User: The target is the MmyB-like transcription regulator ligand binding domain-containing protein from Acidisarcina polymorpha: MLWNERFDCLAFNQLADVIYDWSESPSPFGRNLAWRNFMDPARIGFYDERVLRSGVGLLRVRYAKHIGEPGFELLIATLLESSTTFRRFWNEQQTASLDPLSFDIAHPRFGTLRLRSIRALYPALPESTLAFVSPDDKATEDVFRNIDSLCGRRRD
The starting design is a 65-residue minibinder: GDIRVEDEYFKDNPELKEAVKELLEYLSKKFKLAKDAIFIIQIPAGKTAEDFVKEYREELKELKS

Predicted starting complex, target first:
């Protein structure tokens, strides 16, 4: 996936589309992770509060570097006005971790998926961050390996 | 066709759209640590997708030489 600092997903493959559920959500901000996590009714319970708090903390750090940018300002203002949960986590001033994260998602199609995220720096793109999100248990591994079979064909 | 692109973001720049696909395809092959992992790349602060691809094109030329 290709992401900007505002958490807009600009490009993705089938695996990312299915696991992040990009194709199923209406959004005034397109494929924006922050808006979907707090404003999309279909995303209730998708992440636990620890993950949501960490994401808000990271977004807060990024927003400090983008003050005055209309698109970023509009996203933050909309979330602060419309989501009590976002407003609460924003005011907690939690700092995002750069260490590998183990986290779960409650996927609407596959149930609990257990994931691990590892961040790396690529010297040829020194200001860019890479992340690799991989299965953290065998059941999640099986979902990833069978993604084409489970989702590539409509079962209608 | 594994890479999909956000059409609204790239609608006025079809060359950039194809360049982004090419870039992500190349990097996905280069950093293929496991077939079952989601690869994420973050555009740096103060850069557009166009700036990011331009910097990568220079790197790609070195790799192809």
């Amino acid at each position: 996936m290709l992401w900007n600092e505002r958490f807009d997903c600009l490009a993705f493959n089938q695996l990312a589309d299915v696991i992040y559920d990009w194709s199923e959500s209406p959004s005034p901000f397109g494929r924006n992770l922050a808006w979907r996590n707090f404003m999309d009714p279909a995303r209730i319970g998708f992440y636990d509060e620890r993950v949501l708090r960490s994401g808000v903390g990271l977004l807060r750090v990024r927003y400090a570097k983008h003050i005055g940018e209309p698109g970023f300002e509009l996203l933050i203002a909309t979330l602060l006005e419309s989501s009590t949960t976002f407003r609460r986590f924003w005011n907690e001033q939690q700092t995002a971790s750069l260490d590998p994260l183990s986290f779960d998602i409650a996927h609407p199609r596959f149930g609990t998926l257990r994931l691990r995220s590892i961040r790396a720096l690529y010297p040829a793109l020194p200001e860019s961050t890479l992340a690799f999100v991989s299965p953290d248990d065998k059941a999640t591994e099986d979902v990833f390996r069978n993604i084409d079979s489970l989702c590539g064909r409509r079962r209608d | 066709g594994d890479i999909r692109v956000e059409d609204e973001y790239f609608k006025d720049n079809p060359e950039l759209k194809e360049a982004v696909k090419e870039l992500l395809e190349y990097l996905s092959k280069k950093f293929k640590l496991a077939k079952d992992a989601i690869f994420i790349i973050q555009i740096p602060a103060g850069k557009t997708a166009e700036d990011f691809v331009k910097e990568y094109r220079e790197e790609l030329k070195e790799l192809k030489s």
Where do they meet?

Expert: Binder residues 38 to 43 run between the target's strands at Met1 to Trp3 and Thr129 to Val133, forming backbone hydrogen bonds to both. The binder's N-terminal loop follows target Leu10 to Asn13, and its helices cover the region around target Tyr122 to Leu125. Every structure and outcome here reflects a model's prediction, not a laboratory measurement.

User: Describe how the Ser28Glu + Ile41Val variant binds compared with the starting design.

Expert: It is predicted to bind more tightly and becomes the parent, the design that further changes build on. Glu28 reaches from the first helix to hydrogen-bond with target Asn13, where serine had no stable partner. Val41 keeps the strand's bonds to target Met1 and Trp3, still touches Leu2 and adds Leu130. Either change could be responsible.

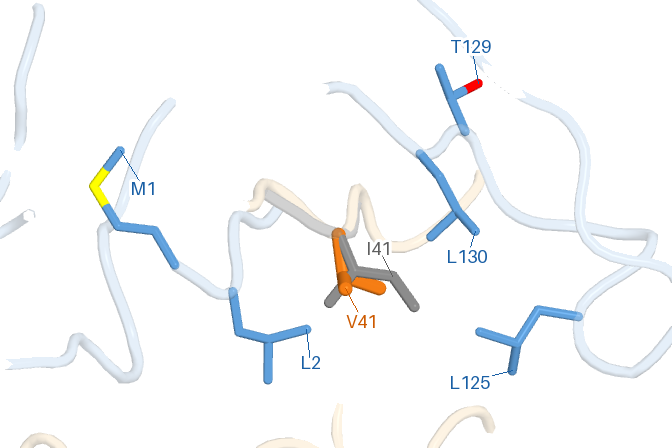
Ile41Val near target Met1, Leu2 and Leu130, with the old side chain gray, the new one orange and target residues blue. Only one of the repeated predictions is pictured each time, with dashes for its possible hydrogen bonds; some don't hold up in repeat predictions, and the text doesn't count them.

User: Does Tyr9Glu + Phe31Tyr weaken the binder's hold?

Expert: No, the predicted hold is about the same, and the parent stays. Glu9 largely gives up the aromatic contact with target Leu10, while helix residue 31 trades target Tyr122 and Phe132 for Leu130. New contacts from binder Glu6 and Asp7 may compensate.

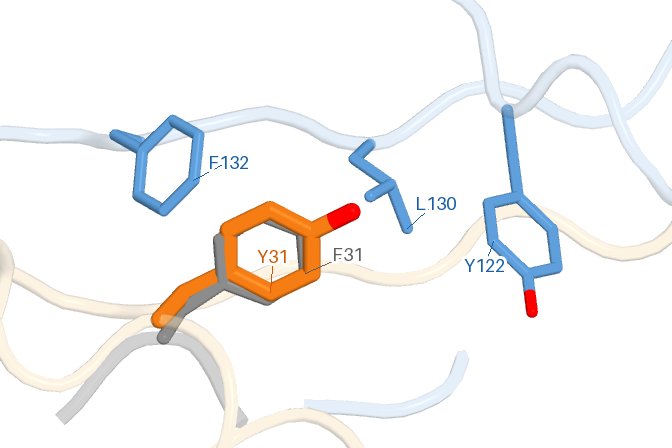
Phe31Tyr beside target Tyr122, Leu130 and Phe132.

User: Does Ile38Leu + Pro44Tyr enhance binding?

Expert: No, predicted binding drops sharply, and the model finds no reliable placement. The parent's Ile38 fills a hydrophobic pocket lined by target Leu15, Ile19, Tyr20 and Phe144, and Pro44 meets target Glu127. Leucine's different branching may fit poorly, but losing the rigid proline could also matter.

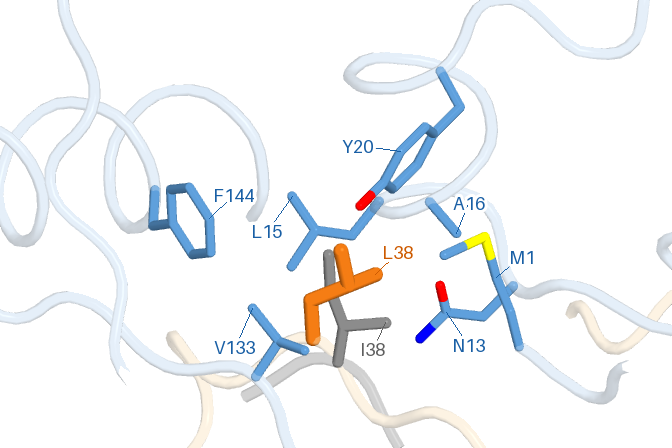
Ile38Leu among target Leu15, Tyr20, Val133 and Phe144.

User: Explain what Glu6Asp does to binding.

Expert: It enhances predicted binding and is carried forward. Both loop residues form a backbone bond with target Leu10 and a salt bridge with target Arg31, so their contacts don't explain the gain. The shorter side chain may hold that charge pair with less flexibility.

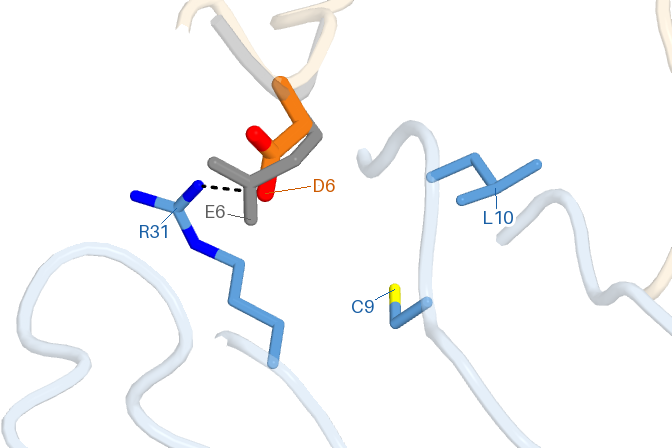
Glu6Asp beside target Leu10 and Arg31.

User: Determine whether binding rises after Asp2Asn + Leu24Arg + Ile38Phe.

Expert: No, it is predicted to fall steeply, leaving no trustworthy pose. Asp2 only skims the target, but Leu24 lies against target Leu2, a poor neighbor for a charged arginine. Phenylalanine may also overfill the Ile38 pocket. These effects cannot be separated.

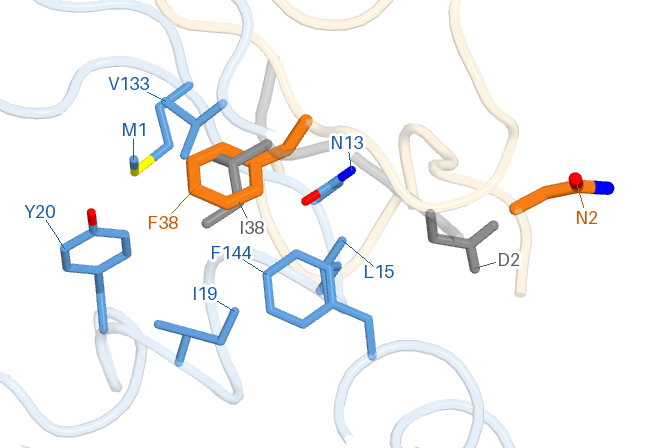
Ile38Phe and Asp2Asn, with target Asn13, Leu15, Ile19, Tyr20 and Phe144.

User: How does Asp36Trp + Ile40Phe compare with the parent?

Expert: It is expected to bind more weakly. Trp36 reaches target Phe144 and Arg145, and Phe40 adds target Met1 and Val133 to isoleucine's Trp3 and Ala131. However, the binder's second helix loses contact with target Pro126 and Thr129. The extra bulk may shift how the binder sits.

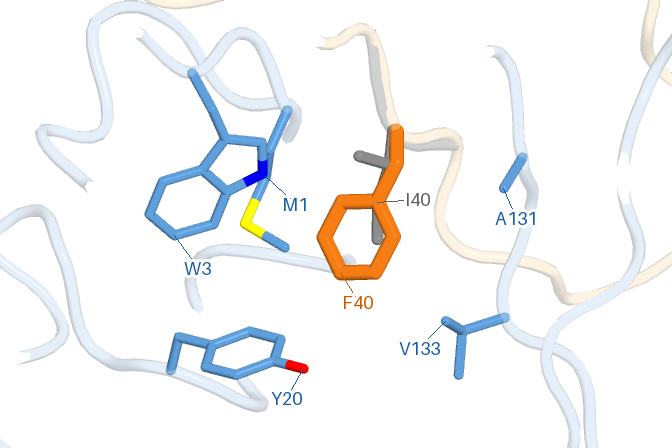
Ile40Phe among target Met1, Trp3, Ala131 and Val133.

User: Does Asp6Tyr + Ala49Ile reduce the hold?

Expert: Yes, the modelled hold is reduced. Tyr6 keeps the backbone bond to target Leu10 and lies against target Gly30 and Arg31, but cannot form the salt bridge, a plausible cost. Ile49, in the second helix, only grazes the target, much as alanine does.

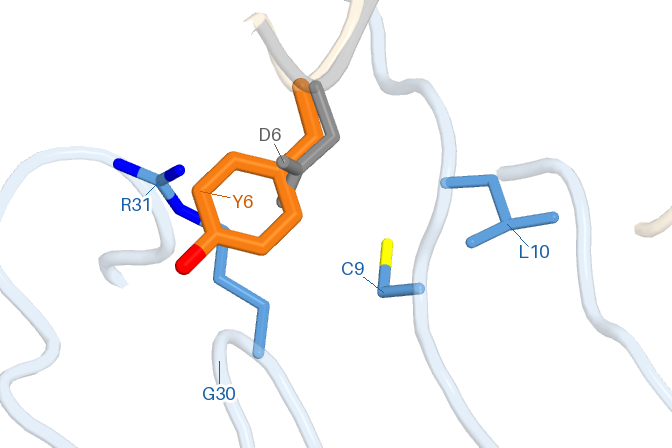
Asp6Tyr beside target Leu10, Gly30 and Arg31.

User: Does Glu28Lys + Ile38Val improve binding?

Expert: No, it reduces predicted binding. Lys28 loses the hydrogen bond to target Asn13. Val38 preserves the backbone bond to target Val133 but no longer reaches Ile19 or Phe144, so it probably underfills the pocket. Both losses may contribute.

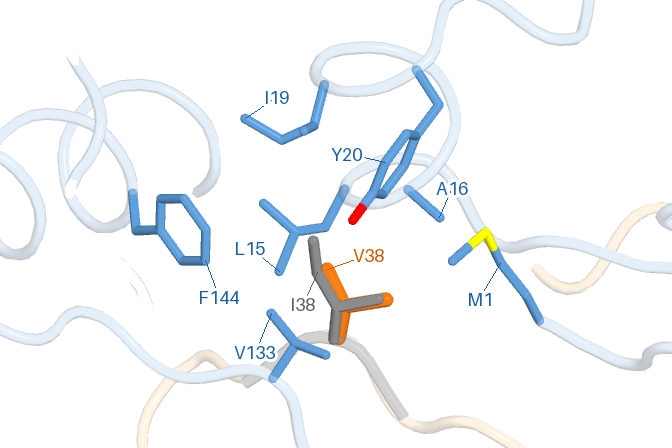
Ile38Val among target Leu15, Ile19, Tyr20 and Phe144.

User: What does Asp6Gln + Gln42Trp + Tyr56Glu do?

Expert: It impairs computed binding. Gln6 offers target Arg31 a neutral hydrogen bond in place of the salt bridge. Trp42 leans against target Trp3 and Ala131 but forfeits glutamine's hydrogen bonds to target Arg62 and the Trp3 and Asn4 backbone. Glu56 keeps target Leu125 but loses Ala124 and Pro126. Any of these could hurt.

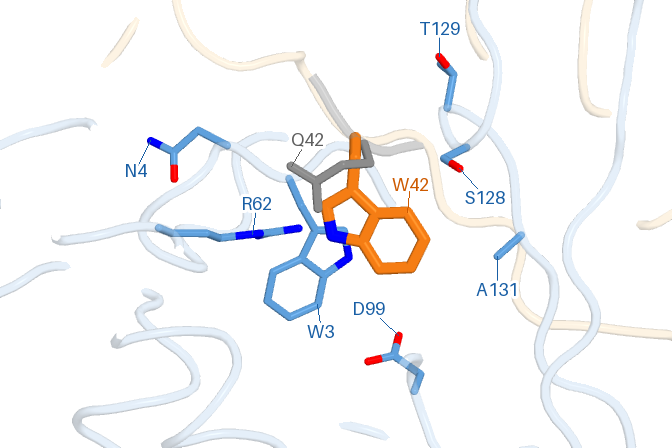
Gln42Trp near target Trp3, Asn4, Arg62 and Ala131.

User: Does binding rise after Arg4Met?

Expert: No, it stays roughly flat in the prediction, so the change is not kept. Methionine removes a positive charge near target Arg31 and touches target Asp17, but loses a hydrogen bond to target Ser23. These may cancel, while the backbone bond to target Phe12 persists.

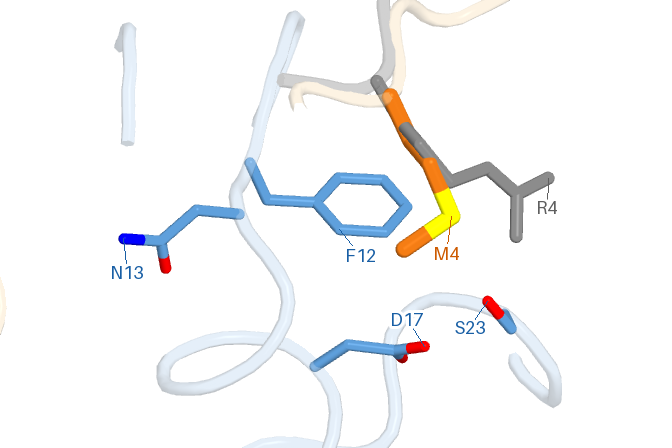
Arg4Met near target Phe12, Asp17 and Ser23.

User: Describe the binding of Asp6Pro + Phe31Gln relative to the parent.

Expert: It is modelled as weaker. Proline lacks both an amide hydrogen and a charge, and the bond to target Leu10 and the salt bridge disappear, although binder Glu8 now pairs with target Arg31. Polar Gln31 abandons the cluster of target Tyr122, Leu130 and Phe132.

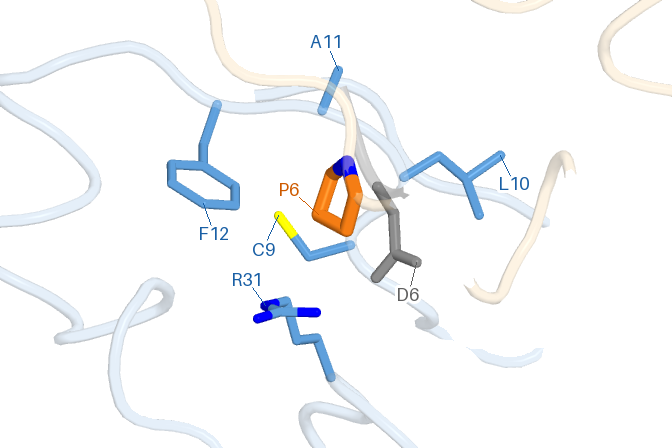
Asp6Pro near target Leu10, Phe12 and Arg31.

User: Does Phe31Tyr + Val41Ile + Gln42Phe loosen the hold?

Expert: Yes, the expected hold is looser. Tyr31 retains only target Tyr122, while Ile41 makes the same contacts as valine. Phe42 touches target Trp3 and Phe7 but, like tryptophan, loses glutamine's side-chain hydrogen bonds. That recurring loss suggests position 42 needs polar chemistry, though no variant isolates it.

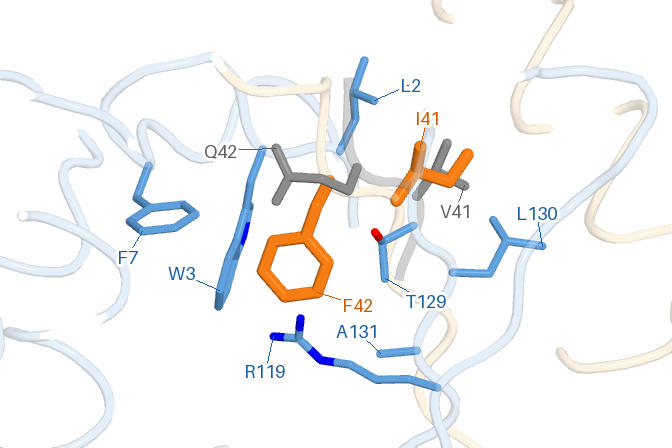
Gln42Phe and Val41Ile near target Leu2, Trp3, Phe7 and Leu130.

User: Does Tyr9Leu + Val20Lys strengthen binding?

Expert: No, predicted binding is far weaker, with no dependable pose. The parent's Tyr9 rests against target Leu10, and Val20 lightly brushes target Leu2 and Ala11. Since the earlier Glu9 variant holds up, a charge at helix position 20 is the likelier problem, perhaps disturbing the binder's own fold.

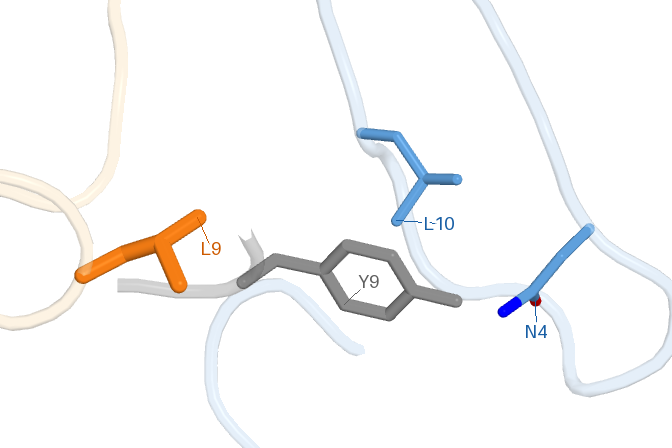
Tyr9Leu near target Asn4 and Leu10, with the variant overlaid on the parent's pose.

User: Explain the effect of Arg4Glu + Ala34Ser + Tyr56Phe.

Expert: It enhances modelled binding, giving a new parent. Glu4 keeps the backbone bond to target Phe12 and removes the like charge near target Arg31, though removal alone brings no gain with methionine. Ser34 just grazes target Leu15. Phe56 retains target Ala124 and Leu125 and trades Pro126 for Tyr122. The credit belongs to the set.

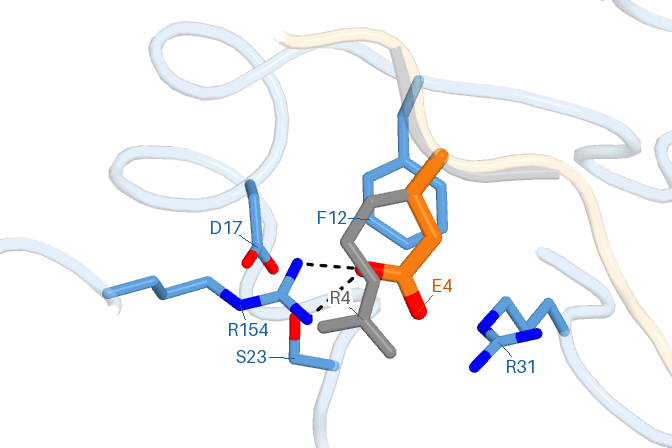
Arg4Glu near target Phe12, Asp17, Ser23 and Arg31.

User: Determine whether Asp2Phe + Leu63Glu raises binding.

Expert: No, computed binding falls. Phe2 loses aspartate's hydrogen bond to the target Gln14 backbone. At the end of the second helix, Glu63 exchanges nonpolar contact with target Pro123 and Ala124 for a hydrogen bond to target Tyr122, which binder Tyr26 stops touching. Both new side chains seem less suited to their surroundings.

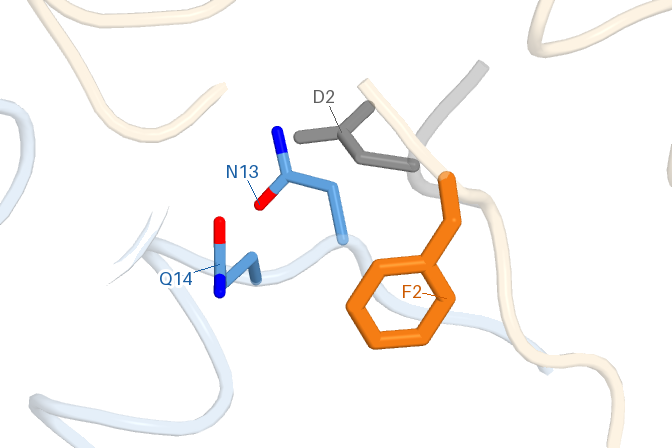
Asp2Phe beside target Asn13 and Gln14.

User: How does Leu33Gly + Ile43Val bind compared with the parent?

Expert: More weakly, by prediction. Glycine removes the side chain covering target Phe132 and may make its loop floppier. Val43 keeps the backbone bond to target Trp3 but falls short of target Leu2. Both changes give up hydrophobic contact.

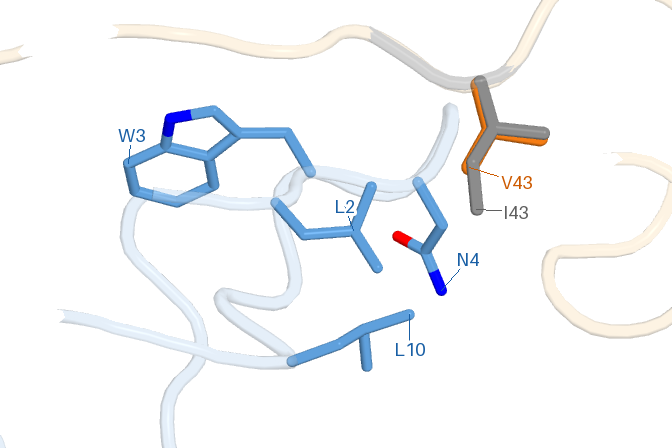
Ile43Val beside target Leu2, Trp3 and Asn4.

User: Does Leu27Ile + Ile40Glu reduce the hold?

Expert: No, the predicted hold becomes firmer, and this is the new parent. Ile27 withdraws from target Tyr122 and only brushes Leu125 and Leu130. Glu40 keeps the backbone bond to target Ala131, still lies against Met1 and Val133, and adds a hydrogen bond to Trp3. A polar tip on a nonpolar stem may suit this spot, though the change is not tested alone.

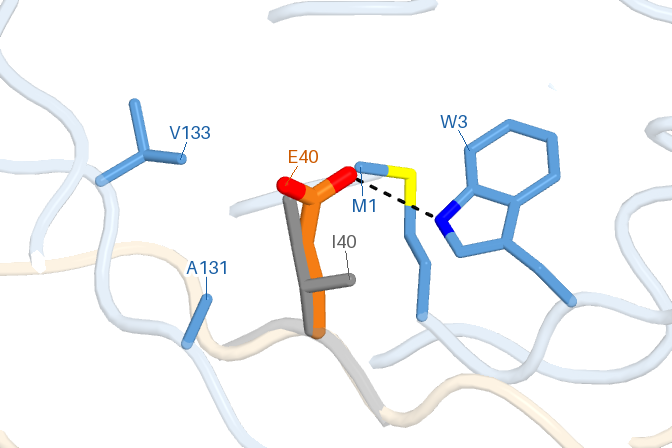
Ile40Glu among target Met1, Trp3, Ala131 and Val133.

User: Does Phe10Leu + Ala45Ile enhance binding?

Expert: No, it greatly reduces predicted binding. The smaller residue at binder position 10 nearly loses touch with target Leu10, and binder Asp2 and Val5 also lose contacts. Ile45 gains target Glu5, Arg62 and Lys65, all charged partners for a greasy side chain. A loosened N-terminal loop may contribute, but the contacts don't fully explain so large a drop.

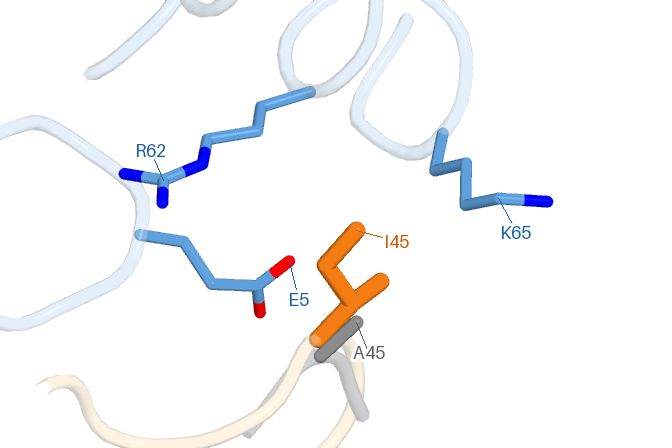
Ala45Ile near target Glu5, Arg62 and Lys65.

User: Which design comes out best?

Expert: The one carrying Arg4Glu + Glu6Asp + Leu27Ile + Ser28Glu + Ala34Ser + Ile40Glu + Ile41Val + Tyr56Phe. It has a confidently modelled interface and is predicted to bind far better than the start: GDIEVDDEYFKDNPELKEAVKELLEYIEKKFKLSKDAIFEVQIPAGKTAEDFVKEFREELKELKS

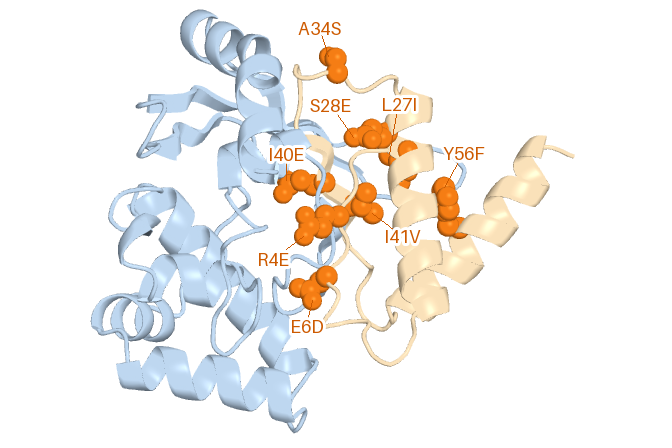
The final complex, with the target pale blue, the binder pale orange and side chains that differ from the start as orange spheres.

User: What does this target want from a binder?

Expert: The predictions favor a strand at binder positions 38 to 43, paired with the target on both edges. Along it, they prefer isoleucine at 38 for the hydrophobic pocket, glutamate at 40 for target Trp3, valine at 41 and isoleucine at 43 against target Leu2, and glutamine at 42 for target Arg62 and the nearby backbone.

In the N-terminal loop, they favor aspartate at 6 facing target Arg31, the only gain traced to a single change, along with aspartate at 2 and phenylalanine at 10. Binder Glu28 supplies a hydrogen bond to target Asn13. Nonpolar side chains at binder positions 31, 33, 56 and 63 cover the patch from target Tyr122 to Phe132.

They disfavor reshaping position 38, losing the acid at 6, placing aromatics at 40 or 42, putting positive charges at 20, 24 or 28, and adding hydrophobic bulk at 45. These warnings come from combined changes, so each remains an inference.